Side-chain replacements in a nanobody against a PH domain-containing protein

The target was a PH domain-containing protein from Bacillales.

Target sequence: MRVIAEQPYVKVERYIALTGKHYIEDDRTLYLCTDRILSKYHEFPLEIVWDVSYRRVGPRGGLLYLHTKKGVNVYTVKESPEQFIEAFRNVK

Starting nanobody, numbered sequentially along the chain: DVQLQASGGGSVQAGGSLRLSCVASQNISKFPILGWYRQVPGSQRERVALIVLGNFLLAGSVEGRFTISRDNAKNSIYLQMNNLKPEDSAVYYCRAESKGSYWGQGTQVTVSS

The predicted pose of the binder on its target:
Amino acid sequence: MRVIAEQPYVKVERYIALTGKHYIEDDRTLYLCTDRILSKYHEFPLEIVWDVSYRRVGPRGGLLYLHTKKGVNVYTVKESPEQFIEAFRNVK
Amino acid sequence: DVQLQASGGGSVQAGGSLRLSCVASQNISKFPILGWYRQVPGSQRERVALIVLGNFLLAGSVEGRFTISRDNAKNSIYLQMNNLKPEDSAVYYCRAESKGSYWGQGTQVTVSS
Repeated sequence: MRVIAEQPYVKVERYIALTGKHYIEDDRTLYLCTDRILSKYHEFPLEIVWDVSYRRVGPRGGLLYLHTKKGVNVYTVKESPEQFIEAFRNVK
Repeated sequence: DVQLQASGGGSVQAGGSLRLSCVASQNISKFPILGWYRQVPGSQRERVALIVLGNFLLAGSVEGRFTISRDNAKNSIYLQMNNLKPEDSAVYYCRAESKGSYWGQGTQVTVSS
């Protein structure tokens, strides 16, 4: 299948150690394809994705919301997802 | 850690074909992302073809010309490149990703007009 658009995102993982609270950022990508959205661990058929929206938080990044039949999935993005959202709307 | 060894590059004329191979040092079935990237000097590596959770993803520029596949028994992934064009000239890198990202050393593909 053809990749139509990509959206880099980060997964922030928190863990607690004896030295306190710590954070690790894992760089990941959402792939918009002709009939689905894919990431490393999740697959969303487009028929269950009702909308993709974005809330800016800070100077360059924010929160990308994937509104699905099973709930809302939230992705931390460091770059504007405007092109990804536009691409989604064009294939929906 | 996994080690990846890419091979199969070379020089061909436009319209020709090449098949790239990438052999992993351990079982590739455990990697949710496998695939091929390419890079020309002065540019970032670009995605060519991926296997993501068993889905075969192709860049639009190579769709219909390239095919990605894997052989779990041989711990290998392949890129069949048909109808090659001069713009396909690059160093091709294989990649395997789970929690970390592992890259092969690259193999040069040169397509002359």

All structures and binding outcomes here were predicted from modelled interfaces, not measured.

The first candidate changed binder leucine 57 to isoleucine in CDR2, the second binding loop. Leu57 lay against target Met1, Val3, Tyr31, Cys33 and Leu38. The replacement yielded a binder predicted to grip the target more firmly than the starting design, and it was kept. Ile57 retained all those neighbours except Leu38, so its differently branched shape may have fitted this largely hydrophobic patch better.

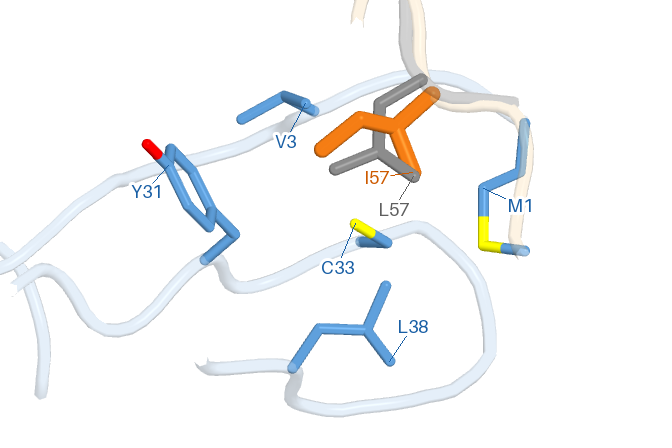
Leucine 57 to isoleucine, with the old side chain gray, the new one orange, and target Met1, Val3, Tyr31, Cys33 and Leu38 blue. The close-ups each come from a single predicted structure, whose polar contacts are dashed; the description keeps to bonds found in a majority of the models.

Next came asparagine 55 to tyrosine in CDR2. Asn55 touched target Met1 and Leu38 and hydrogen-bonded to Arg36 and Glu43. Carrying tyrosine, the binder was expected to attach about as firmly as the best design so far, and Asn55 stayed. Tyr55 preserved these interactions and also packed against Arg36 and Glu43, apparently without net benefit.

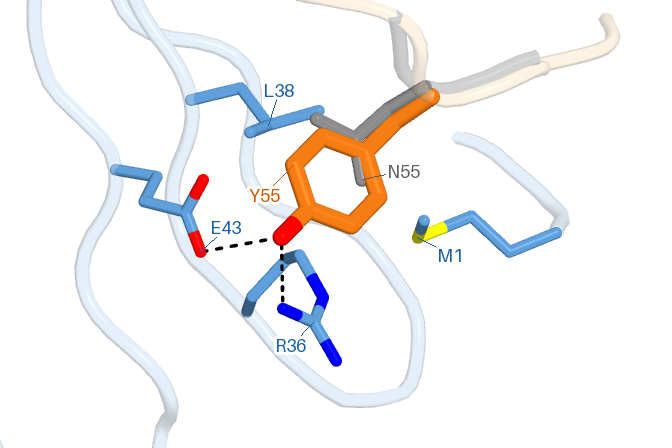
Asparagine 55 to tyrosine, with target Met1, Arg36, Leu38 and Glu43.

The third candidate changed leucine 58 to tyrosine, where the CDR2 backbone hydrogen-bonded to the backbone of target Met1 and Val3. Versus the best design so far, it was predicted to bind better, and Tyr58 was carried forward. The backbone bonds persisted, and binder Glu63 gained a hydrogen bond to the backbone of target Arg2, suggesting an indirect benefit.

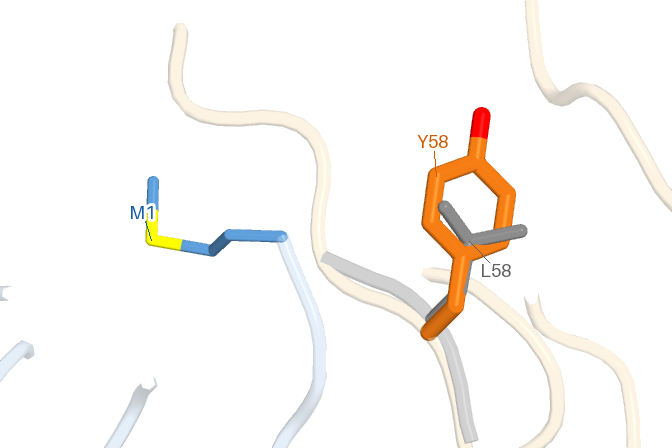
Leucine 58 to tyrosine, with target Met1.

In the binder's CDR1, isoleucine 33 to phenylalanine enlarged a residue resting against target Lys40. The model indicated a weakened interface, so Ile33 remained. Phe33 touched target Tyr31 as well as Lys40, and binder Ile57 regained target Leu38. These added contacts did not explain the decline.

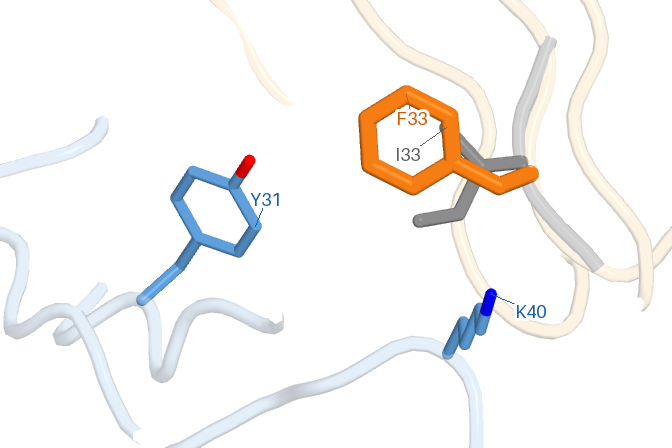
Isoleucine 33 to phenylalanine, with target Tyr31 and Lys40.

Asparagine 55 to lysine placed a positive charge where the binder had hydrogen-bonded to target Arg36 and Glu43. Introduced into the best design so far, it lowered the predicted affinity and was dropped. Lys55 formed a salt bridge with Glu43 but sat near the positive Arg36. Repulsion and the lost hydrogen bond to that arginine probably outweighed the attraction.

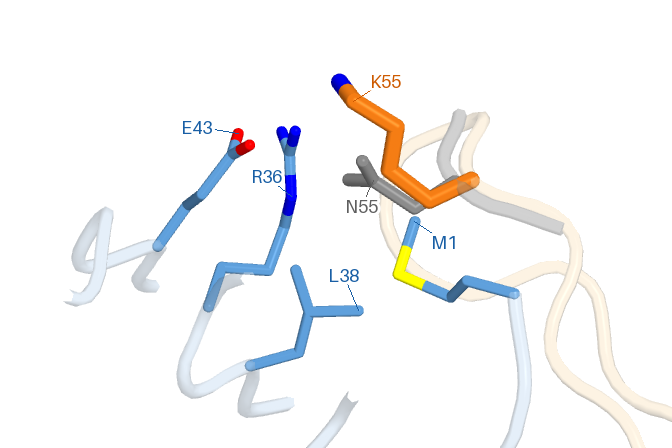
Asparagine 55 to lysine, with target Met1, Arg36, Leu38 and Glu43.

The sixth candidate changed phenylalanine 56 to asparagine, at a CDR2 position whose backbone paired with that of target Met1. This yielded a binder predicted to grip about as firmly as the best design so far, which stayed unchanged. Asn56 made the same backbone hydrogen bond, so the aromatic ring seemed dispensable.

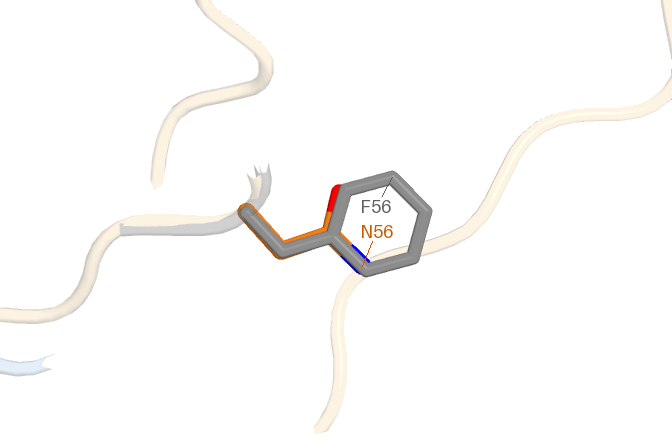
Phenylalanine 56 to asparagine, with no target residue close enough to draw.

Proline 32 to isoleucine, isoleucine 57 to methionine and tyrosine 58 to isoleucine came together. Pro32, in CDR1, touched target Lys40, Ile57 occupied the hydrophobic patch, and Tyr58 paired with the target backbone. Carrying all three, the binder was expected to attach far less firmly, and none was kept. Ile32 added target Tyr41, Met57 added target Leu38, and Ile58 held the backbone bonds. However, binder Val52 lost target Leu38, and binder Glu63 lost its bond to the target's Arg2 backbone. Those losses may have contributed, but no single replacement could be blamed.

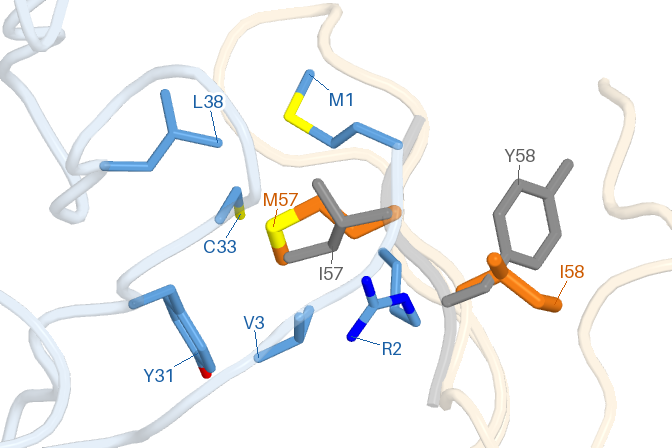
Isoleucine 57 to methionine and tyrosine 58 to isoleucine, with target Met1, Arg2, Val3, Tyr31, Cys33 and Leu38.

Another candidate combined proline 32 to lysine, phenylalanine 56 to isoleucine and tyrosine 58 to proline. Pro32 lay against target Lys40, while the other two supplied the backbone bonds to target Met1 and Val3. Versus the best design so far, it was predicted to bind far worse and was discarded. Lys32 touched target Lys40 and Tyr41, but Ile56 and Pro58 only grazed the target, and binder Glu63 again lost its hydrogen bond. Proline lacks a backbone amide hydrogen and plausibly broke the pairing, although it was not tested alone.

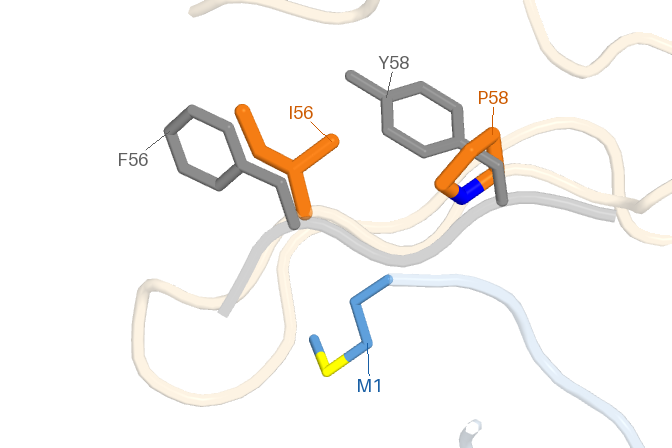
Tyrosine 58 to proline and phenylalanine 56 to isoleucine, with target Met1.

Asparagine 55 to leucine put a nonpolar side chain of similar size in place of the amide bonded to target Arg36 and Glu43. According to the model, this greatly weakened the interface, and Asn55 was retained. Leu55 touched target Met1, Leu38 and Glu43 but made no hydrogen bonds to the charged pair, probably leaving them short of polar partners.

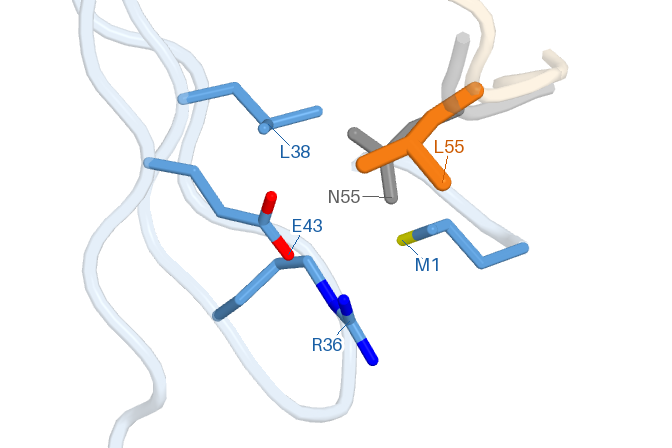
Asparagine 55 to leucine, with target Met1, Arg36, Leu38 and Glu43.

Phenylalanine 56 to arginine revisited the binder's backbone partner of target Met1. Introduced into the best design so far, it roughly conserved the predicted affinity and was not adopted. The backbone bond survived, and binder Lys99 came near the like-charged target Arg28 without evident cost. Again, the side chain at 56 appeared to matter little.

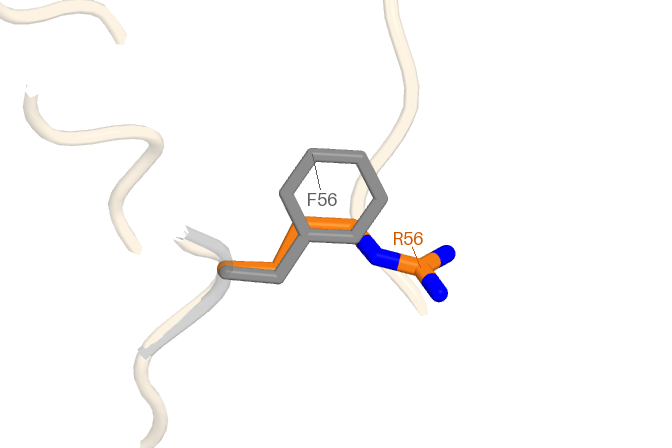
Phenylalanine 56 to arginine, with no target residue close enough to draw.

The eleventh candidate changed isoleucine 33 to serine, leucine 53 to proline and serine 98 to glycine, one in each binding loop. Ile33 touched target Lys40, Leu53 lay against target Lys40, Tyr41 and His42, and Ser98 hydrogen-bonded through its backbone to Lys40. The set yielded a binder predicted to grip far less firmly than the best design so far, and it was rejected. It could not be placed reliably on the target, so lost packing around Lys40 was only a possible explanation.

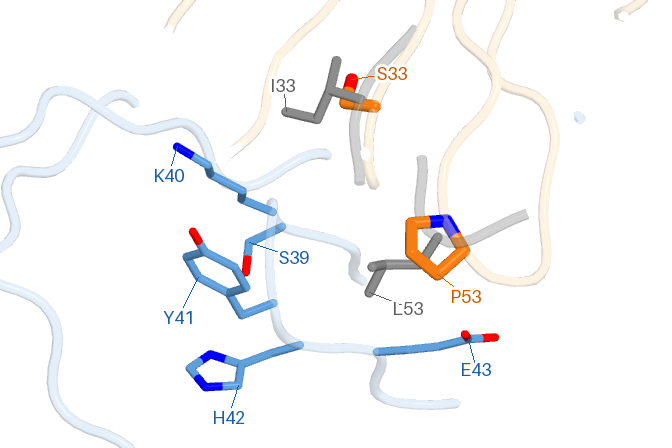
Leucine 53 to proline and isoleucine 33 to serine, overlaid on the earlier pose, with target Ser39 through Glu43.

Next, asparagine 55 to tyrosine and phenylalanine 56 to asparagine were joined by glutamate 97 to aspartate in CDR3. Asn55 bonded to target Arg36 and Glu43, and Phe56 to the Met1 backbone. Glu97 lay against target Lys40 in a salt bridge, close to the negative target Asp26. Carrying these replacements, the binder was expected to attach more firmly, and all three were kept. Tyr55 and Asn56 behaved as they had separately. Asp97 gave up the packing but held the salt bridge, now clear of Asp26. Since the other two had each been neutral, reduced repulsion was a plausible reason, but Asp97 was never tested alone.

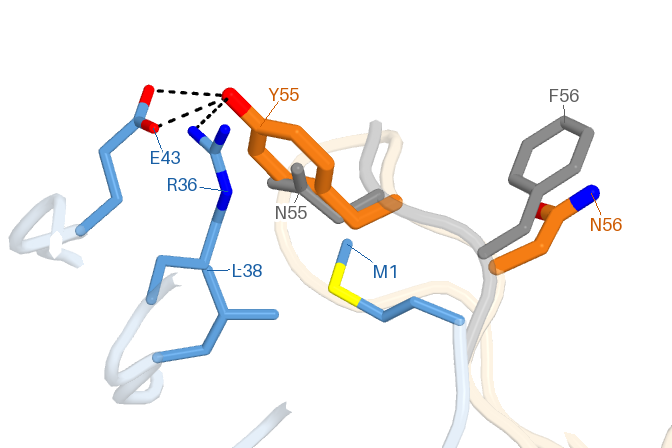
Asparagine 55 to tyrosine and phenylalanine 56 to asparagine, with target Met1, Arg36, Leu38 and Glu43.

Within CDR2, tyrosine 55 to leucine, isoleucine 57 to phenylalanine and tyrosine 58 to isoleucine followed. The old residues engaged the target's charged pair, hydrophobic patch and N-terminal backbone, respectively. Versus the best design so far, this candidate was predicted to bind far worse and was set aside. No dependable binding arrangement emerged. Leu55 had already fared poorly alone and probably contributed, while the roles of the other two remained unresolved.

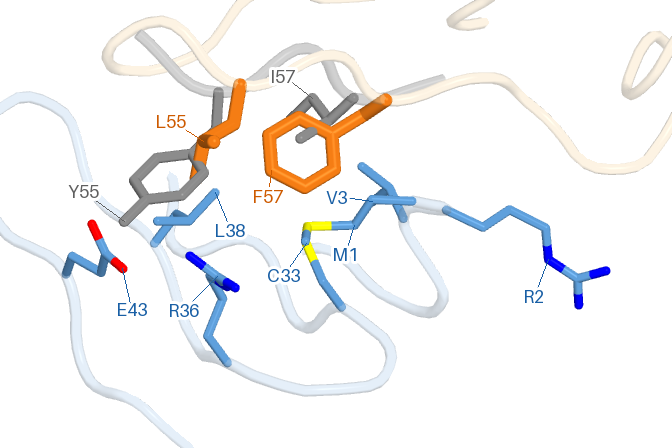
Isoleucine 57 to phenylalanine and tyrosine 55 to leucine, with target Met1, Val3, Cys33, Arg36, Leu38 and Glu43.

Aspartate 97 to tyrosine exchanged the binder's salt-bridge partner of target Lys40 for an aromatic residue. The model showed a greatly weakened interface, so Asp97 stayed. Tyr97 rested against Lys40 and hydrogen-bonded to target Asp26 and the Asp27 backbone, but these contacts apparently could not make up for the lost charge pairing.

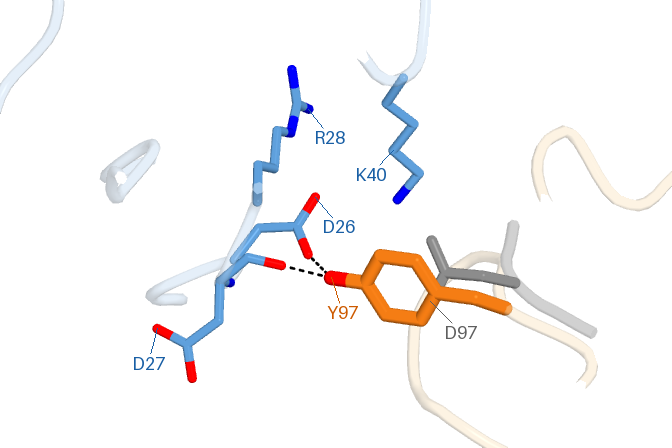
Aspartate 97 to tyrosine, with target Asp26, Asp27, Arg28 and Lys40.

The fifteenth candidate combined leucine 53 to arginine, tyrosine 58 to serine and arginine 95 to tyrosine. Leu53 covered target Lys40, Tyr41 and His42, Tyr58 paired with the target backbone, and Arg95 in CDR3 just brushed target Tyr31. Introduced together, the replacements severely compromised the predicted affinity and were dropped. The binder shifted, and none of the new residues held a consistent contact. Binder Arg47, Ile57 and Glu63 also lost interactions with target Tyr31, Cys33 and Arg2, respectively. The shift could not be traced to one replacement.

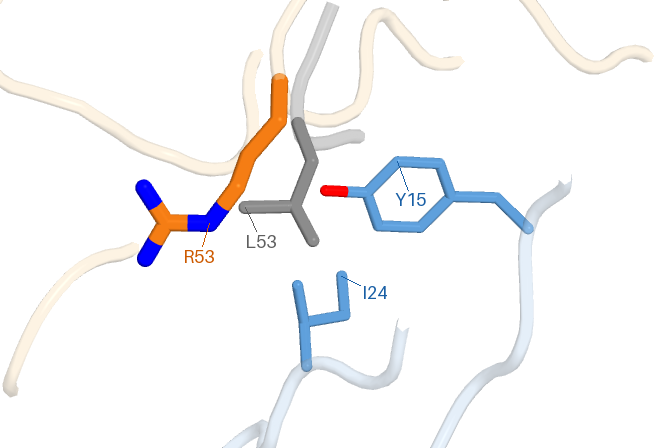
Leucine 53 to arginine, with the old binder overlaid on the new pose beside target Tyr15 and Ile24.

Leucine 50 to phenylalanine enlarged a CDR2 residue lying against target Tyr31. It yielded a binder predicted to grip less firmly than the best design so far, and Leu50 remained. Phe50 still touched Tyr31, but the binder's framework Arg47 left target Val3 and hydrogen-bonded to target Thr29 and Tyr31, while binder Asp97 lost its salt bridge. The larger ring may have unsettled the surrounding interface.

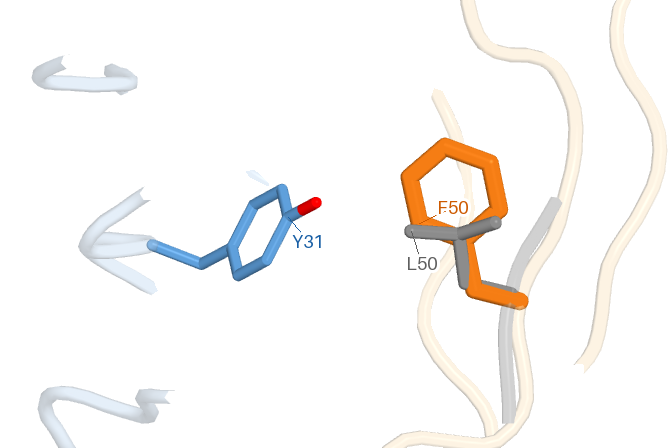
Leucine 50 to phenylalanine, with target Tyr31.

The best design overall was the twelfth candidate, carrying Tyr55, Asn56, Ile57, Tyr58 and Asp97. It was predicted to bind far better than the starting nanobody, with a confidently modelled interface.

Final sequence: DVQLQASGGGSVQAGGSLRLSCVASQNISKFPILGWYRQVPGSQRERVALIVLGYNIYAGSVEGRFTISRDNAKNSIYLQMNNLKPEDSAVYYCRADSKGSYWGQGTQVTVSS

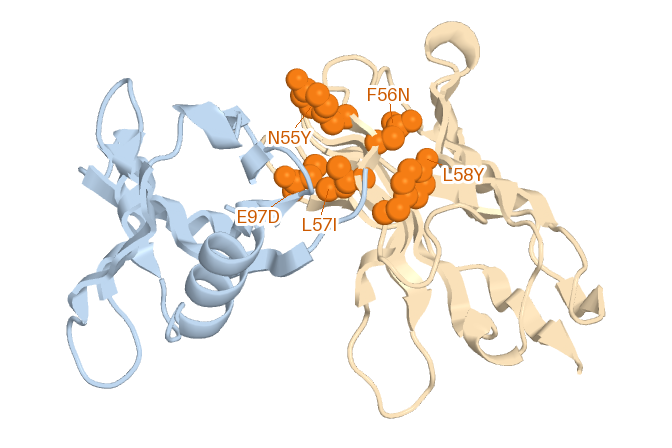
The final complex, with the target pale blue, the binder pale orange and the replaced side chains as orange spheres.

The predictions favored a binder whose CDR2 backbone, at positions 56 and 58, paired with target Met1 and Val3. Position 56 accepted phenylalanine, asparagine or arginine, while tyrosine outperformed leucine at 58. Between them, isoleucine at 57 suited the hydrophobic patch. Position 55 favored an uncharged side chain, asparagine or tyrosine, able to hydrogen-bond to both target Arg36 and Glu43. Around target Lys40, the preferred design placed an acidic residue at 97 and retained Pro32, Ile33, Leu53 and Ser98, although of those four only Ile33 was varied alone.

The predictions disfavored leucine or lysine at binder position 55, phenylalanine at 33 or 50, and tyrosine at 97. Proline at 53 or 58 was also suspect, though seen only in combinations. Against this target, preserving backbone pairing and matching charged groups with suitable partners appeared to count for more than adding contacts.